Engineer: The target is a DsbA family protein from an unclassified Streptomyces: MSDSTPAAPAVLDLWCELQCPDCHQALTDVHALRAKYGDRLDVRLRHFPLEKHKHAHAAAQAAEEAAAQGKDWPYVEAVLARTADLARTGEPLLIEVARELGLDAEEMDTALIDGRHMLIVDADEAEGKAIGVTGTPTYVIGDERLDGGKSQDGLRERIEEIVDRLLAEQG

The starting design is a 77-residue minibinder: QTFTPEEERELAKKYPDLQVELFNKLLEYKKENPDKEITEEDIKKIIKEFADKYGEDESIEFFLMMAKRLWKKVKKQ

Modelled complex:
């Protein structure tokens, strides 16, 4: 069994940015979906920094650095819990969250200065616009794009329906 | 000579250290020329140093685009 490759998970792209309070509220559904599907569902953060949120782009770069250091979702969730603080403070908050999580905060500070993740964030933003993302959070799974910022009635149930279908198609 | 989002992401993933190396080179230029605004010709000269490492055919336009974006960050230093 050590030589076999596991089946690829169903993929849910969450188009989001870390200064957005609605993206913080989306974490409830993300947690529930992960609990239900485990490794059969890969919830991926896709960056869509909104222009009206001054620190969203830097926060997206910080999330990429946290991922490089091995703590992607814990970092994302910690920053999302503090969207008002991020709006007020900016990059100092991003560095402090890294320190609180035991990440290399000096490397985080350097990463926000030298732009090492800038292009990945720019590419995500451009792709989001090209596929019709206009706000955050937006869920993309299979061929469907689901707006999570206006109404959440039945949203998780719809996502589960699509995931179940995709997983059944894999056998 | 623009790149699609997919092309930018693929190139950024292919060359994960490129942005740091280029940032540091641009920062060095700024430190050596503190009152000068970098020109496109200066950028082209700087990125020529990376040509052999990253492949000339796909890289010059990509490096130029990246350097222009990175210069905005370097200026804030």
């Amino acid at each position: 069994m050590s030589d076999s490759t596991p089946a690829a998970p169903a993929v849910l792209d969450l188009w989001c940015e870390l200064q957005c309070p609605d993206c913080h509220q989306a974490l409830t559904d993300v947690h529930a979906l992960r609990a239900k599907y485990g490794d059969r569902l890969d919830v991926r953060l896709r960056h869509f920094p909104l222009e009206k949120h001054k620190h969203a782009h830097a926060a997206a770069q910080a999330a990429e650095e946290a991922a490089a250091q091995g703590k992607d979702w814990p970092y994302v969730e910690a920053v999302l819990a503090r969207t008002a603080d991020l709006a007020r403070t900016g990059e100092p908050l991003l560095i402090e969250v890294a320190r609180e999580l035991g990440l290399d905060a000096e490397e985080m500070d350097t990463a926000l200065i030298d732009g090492r993740h800038m292009l990945i964030v720019d590419a995500d933003e451009a792709e989001g616009k090209a596929i019709g993302v206009t706000g955050t959070p937006t869920y993309v799974i299979g061929d469907e794009r689901l707006d999570g910022g206006k109404s959440q009635d039945g949203l998780r149930e719809r996502i589960e329906e699509i995931v179940d279908r995709l997983l059944a198609e894999q056998g | 000579q623009t790149f699609t989002p997919e092309e930018e992401r693929e190139l950024a993933k292919k060359y994960p250290d490129l942005q740091v190396e280029l940032f540091n080179k641009l920062l060095e230029y700024k430190k050596e020329n503190p009152d000068k605004e970098i020109t496109e010709e200066d950028i082209k000269k700087i990125i020529k140093e990376f040509a052999d490492k990253y492949g000339e055919d796909e890289s010059i336009e990509f490096f130029l685009m990246m350097a222009k974006r990175l210069w905005k960050k370097v200026k804030k230093q």

Where do they meet?

Analyst: The site is mostly helical. The target offers hydrophobic Leu112, Ile113, Met118, Leu119 and Ile120, acidic Asp114, Asp122, Asp124 and Glu127, a loop carrying Gly115 and Arg116, and Arg46 on a strand. The binder meets them with its first, second and fourth helices. All structures and binding effects here are computed, not measured.

Engineer: With the starting design as the reference, what does Val20Asn do in the first round?

Analyst: The modelled interaction gets weaker. Val20, on the binder's second helix, rests against the target's Asp114 and Arg116, while the variant has no reliable pose. A polar amide may be a poor substitute for that small nonpolar surface.

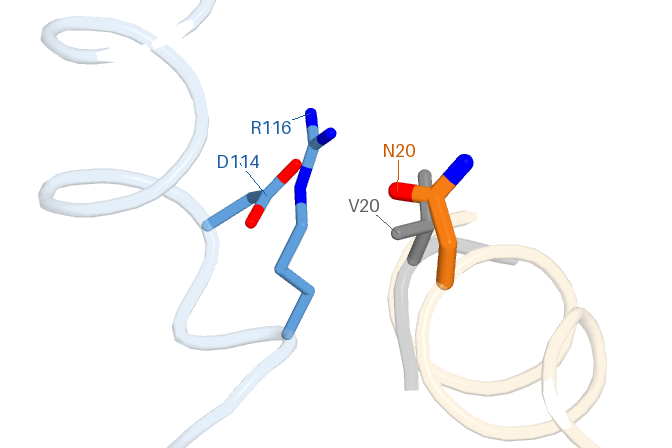
Val20Asn beside target Asp114 and Arg116, with the old side chain gray, the new one orange and target residues blue. Each close-up shows one of several predicted models, with close polar atoms joined by dashes; a bond that most other predictions lack is treated as absent in the text.

Engineer: What about its neighbour, with Gln19Glu?

Analyst: That is predicted to be deleterious. Gln19 lies against the target's Arg116 and Leu119. Glutamate could in principle pair with the arginine, but no dependable pose emerges. Perhaps a negative charge is unwelcome on this largely acidic surface.

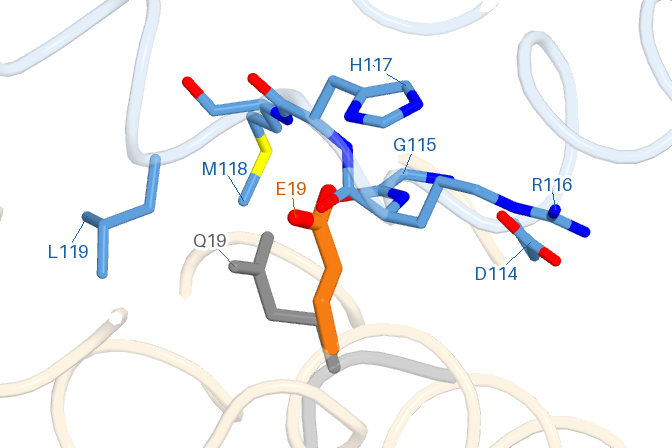
Gln19Glu, laid onto the earlier design's pose, with target residues Asp114 through Leu119.

Engineer: How does Arg9Ala + Phe62Tyr + Lys73Arg fare?

Analyst: The modelled interaction weakens, and the binder's placement becomes uncertain. In the reference, Arg9 on the first helix forms salt bridges with the target's Asp124 and Glu127, which alanine cannot do. On the fourth helix, Phe62 has no consistent contact, while Lys73 hydrogen-bonds to the backbone of target Leu112 and touches Ile113, Gly115 and Met118. No single mutation can be blamed.

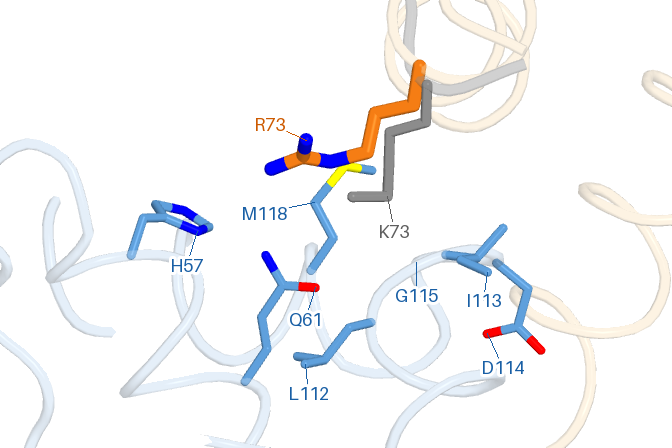
Lys73Arg, laid onto the earlier design's pose, near target Leu112, Ile113, Gly115 and Met118.

Engineer: And Gln19Phe + Arg69Ala + Gln77Ile?

Analyst: Together they are predicted to be deleterious, with no trustworthy pose. The binder's Arg69 lies on target Leu119 and pairs with Asp122, so alanine gives up a salt bridge. Phenylalanine adds bulk where Gln19 meets Arg116 and Leu119, and the terminal Gln77 only grazes Ile113. Their effects cannot be separated, and the starting design remains the reference.

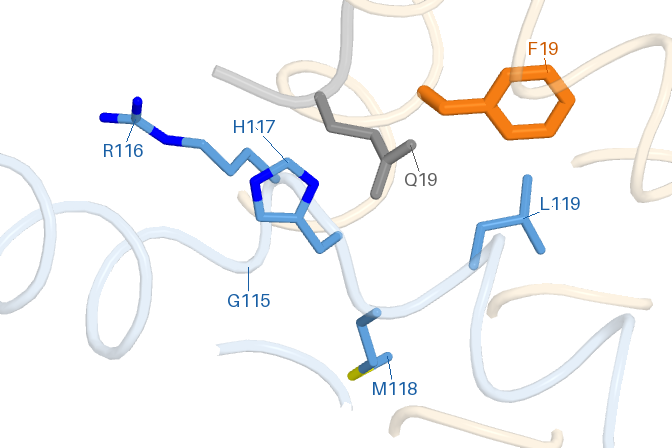
Gln19Phe with target residues Gly115 through Leu119.

Engineer: What comes of Glu8Val + Lys13Arg + Lys73Gln?

Analyst: The modelled interaction gets much stronger. On the first helix, Glu8 hardly reaches the target's Ala123, whereas Val8 sits against both Leu119 and Ala123. Lys13 touches Ile120, but Arg13 has no persistent contact here. Gln73 keeps the hydrogen bond to the Leu112 backbone, adds one to the Ile113 backbone and stays against Met118.

Both the nonpolar packing and the extra hydrogen bond could help, though neither is tested alone. This variant becomes the reference, with all three mutations carried forward.

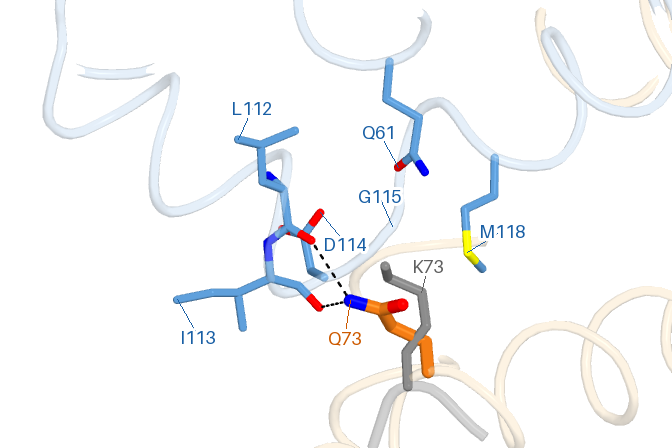
Lys73Gln near target Leu112, Ile113, Gly115 and Met118.

Engineer: On that background, what does Arg69His do?

Analyst: It is predicted to be deleterious. The binder's Arg69 now hydrogen-bonds to target His57, lies along Met118 and Leu119, and forms a salt bridge with Asp122. Histidine keeps Leu119 and hydrogen-bonds to Asp122, but loses the rest, and first-helix contacts shift too. Arginine's reach and charge probably both matter.

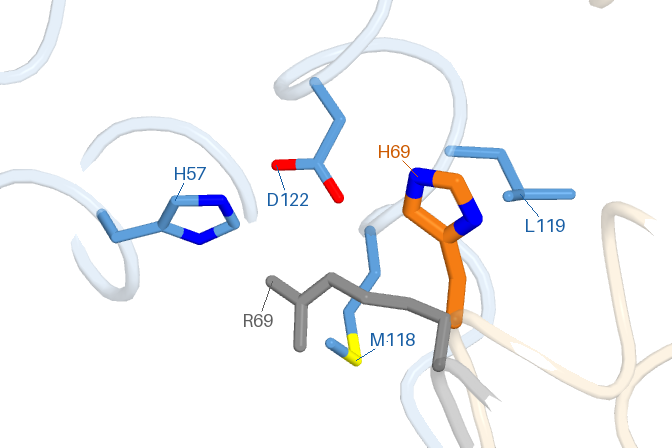
Arg69His with target His57, Met118, Leu119 and Asp122.

Engineer: What happens with Phe23Val?

Analyst: The modelled interaction gets far weaker. Phe23, on the binder's second helix, lays its ring against the target's Ile113 and Asp114. With valine the pose is unresolved, which suggests that a short branched side chain cannot cover that surface.

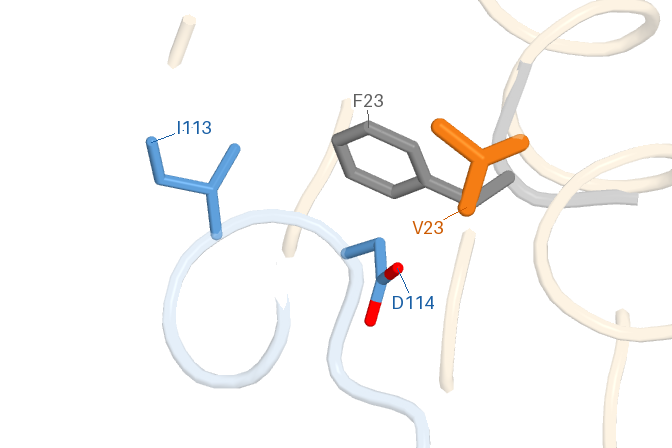
Phe23Val beside target Ile113 and Asp114.

Engineer: How about Arg9Pro?

Analyst: The prediction is strongly deleterious. The binder's Arg9 touches target Ile120 and pairs with Asp124 and Glu127, despite the nearby positive Arg46. Proline contacts only Ala123, and binder Gln73 also loses Met118 and its bond to the Ile113 backbone. Lacking a backbone amide hydrogen, proline may disturb the first helix as well.

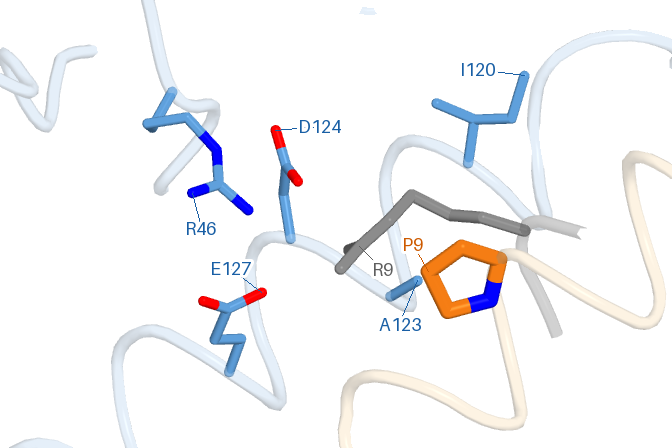
Arg9Pro with target Arg46, Ile120, Ala123, Asp124 and Glu127.

Engineer: And Phe23Ala?

Analyst: Here the modelled interaction becomes much weaker, with no settled pose. A methyl group offers little in place of the ring against target Ile113 and Asp114, so lost packing is again the likely cause.

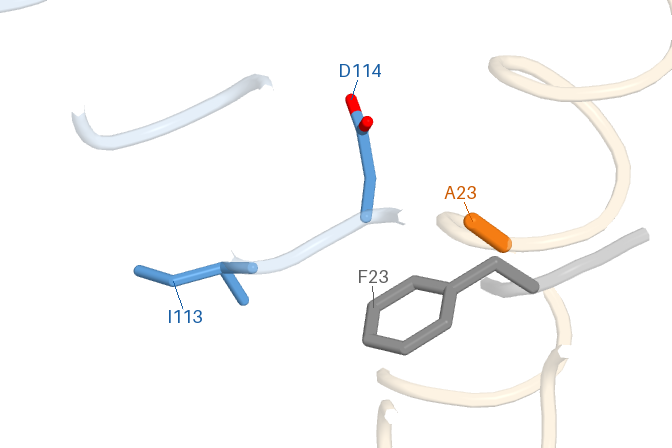
Phe23Ala beside target Ile113 and Asp114.

Engineer: What is the effect of Ala12Leu?

Analyst: It is predicted to be deleterious. Ala12, on the first helix, just brushes the target's Ile120, and leucine makes fuller contact. Binder Met65 also gains Leu119, while Pro5 loses Ala126. These contacts do not readily explain the decline.

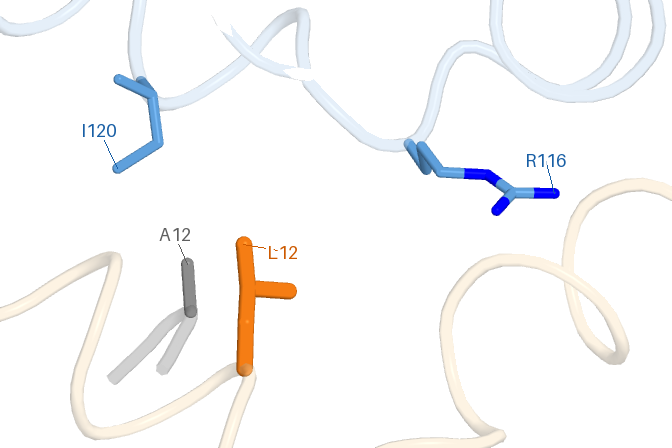
Ala12Leu with target Arg116 and Ile120.

Engineer: Where does Phe23Leu come out?

Analyst: The modelled interaction is weaker, though the drop is smaller than with valine or alanine. Leucine holds on to target Asp114 but loses Ile113. Contacts rearrange elsewhere, including a new hydrogen bond from binder Gln19 to the Asp114 backbone. The series suggests that position 23 needs enough bulk to span both target residues.

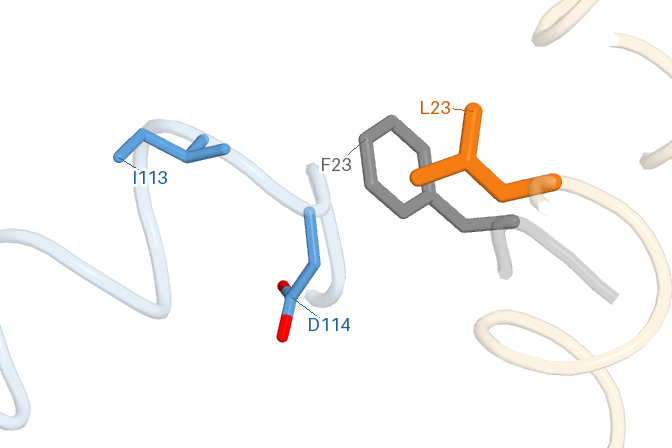
Phe23Leu beside target Ile113 and Asp114.

Engineer: What does Arg9Val give?

Analyst: A weaker modelled interaction. Valine only skims the target's Ala123, giving up Ile120 and both salt bridges. Since valine has a normal backbone, proline's result probably reflects lost side-chain contacts as well as helix strain.

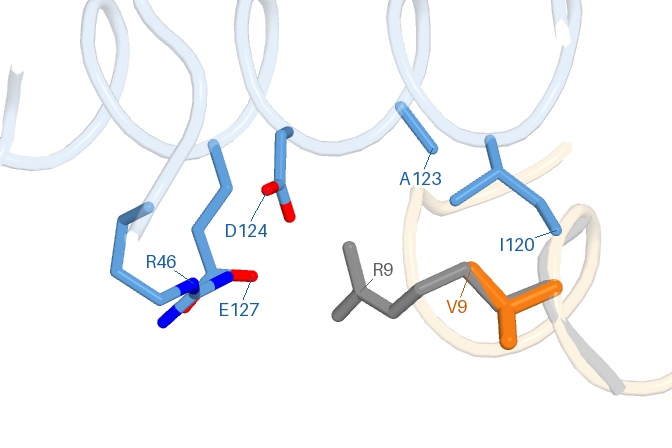
Arg9Val with target Arg46, Ile120, Ala123, Asp124 and Glu127.

Engineer: And Arg9Lys?

Analyst: That is predicted to be beneficial. Lysine keeps the target's Ile120 and the Asp124 salt bridge, adds packing against Ala123 and drops the Glu127 pairing. It is still close to Arg46, so relief of repulsion is not evident. Its slimmer chain may fit better while still delivering a positive charge. Lys9 joins the reference.

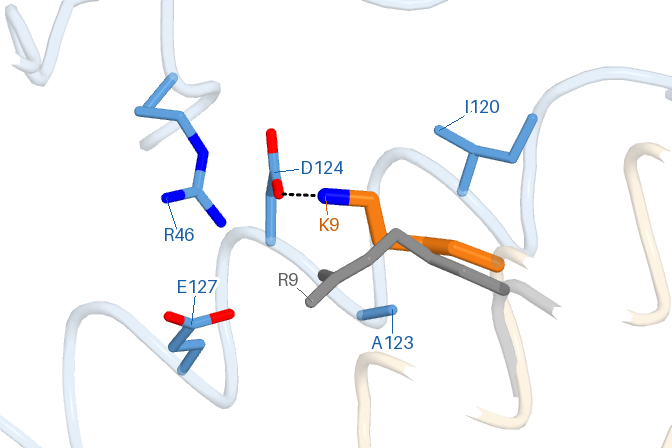
Arg9Lys with target Arg46, Ile120, Ala123, Asp124 and Glu127.

Engineer: What does Gln19Ile do from there?

Analyst: The modelled interaction gets stronger, and Ile19 is carried forward. Both side chains rest on the target's Arg116, and the only new contact is between binder Leu70 and target Gly115. The contacts say little about why, but a nonpolar residue may suit the hydrocarbon stretch of Arg116, which would also fit glutamate's result.

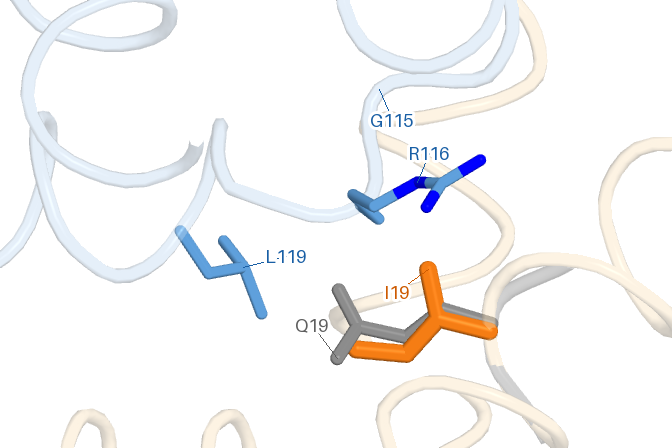
Gln19Ile with target Gly115, Arg116 and Leu119.

Engineer: How does Leu70Phe fare?

Analyst: It is predicted to be highly deleterious. Leu70, on the fourth helix, sits against the target's Gly115, whereas phenylalanine meets Met118 instead. Binder Phe23 loses Ile113, and Gln73 loses its hydrogen bond to that residue's backbone. The larger ring probably wedges its neighbours away from the target.

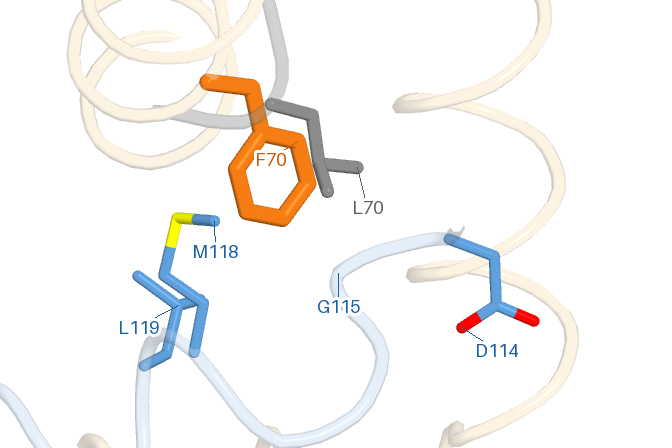
Leu70Phe with target Asp114, Gly115, Met118 and Leu119.

Engineer: Which design is best overall?

Analyst: The one carrying Glu8Val + Arg9Lys + Lys13Arg + Gln19Ile + Lys73Gln: QTFTPEEVKELARKYPDLIVELFNKLLEYKKENPDKEITEEDIKKIIKEFADKYGEDESIEFFLMMAKRLWKQVKKQ

Its modelled interaction is much stronger than the starting design's, and its interface is predicted with confidence. In this complex, binder Arg13 forms a salt bridge with target Glu64 and touches Ile120, while Phe62 and Met66 both lie against Leu119.

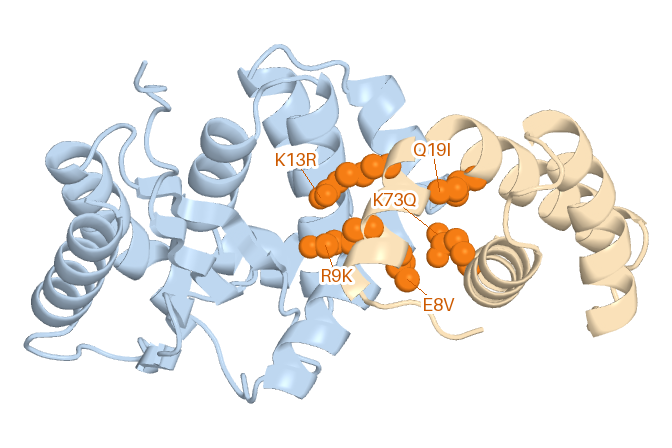
The whole final complex, with the target pale blue, the binder pale orange and side chains that differ from the start as orange spheres.

Engineer: So what does this target want from a binder?

Analyst: The predictions favor nonpolar packing flanked by long, positive side chains. On the binder, that means an aromatic Phe23 across target Ile113 and Asp114, with Ile19 and Val20 against Arg116. Lys9 pairs with Asp124, and Arg69 with Asp122. Val8 on Leu119 and Gln73 bonding to the Leu112 and Ile113 backbones also appear favorable, though their support is shared with Arg13.

The predictions disfavor shrinking position 23, putting valine or proline at 9, shortening Arg69, and placing glutamate at 19 or asparagine at 20. They also disfavor extra bulk at Ala12 and especially Leu70, where a larger side chain comes at the expense of neighbouring contacts.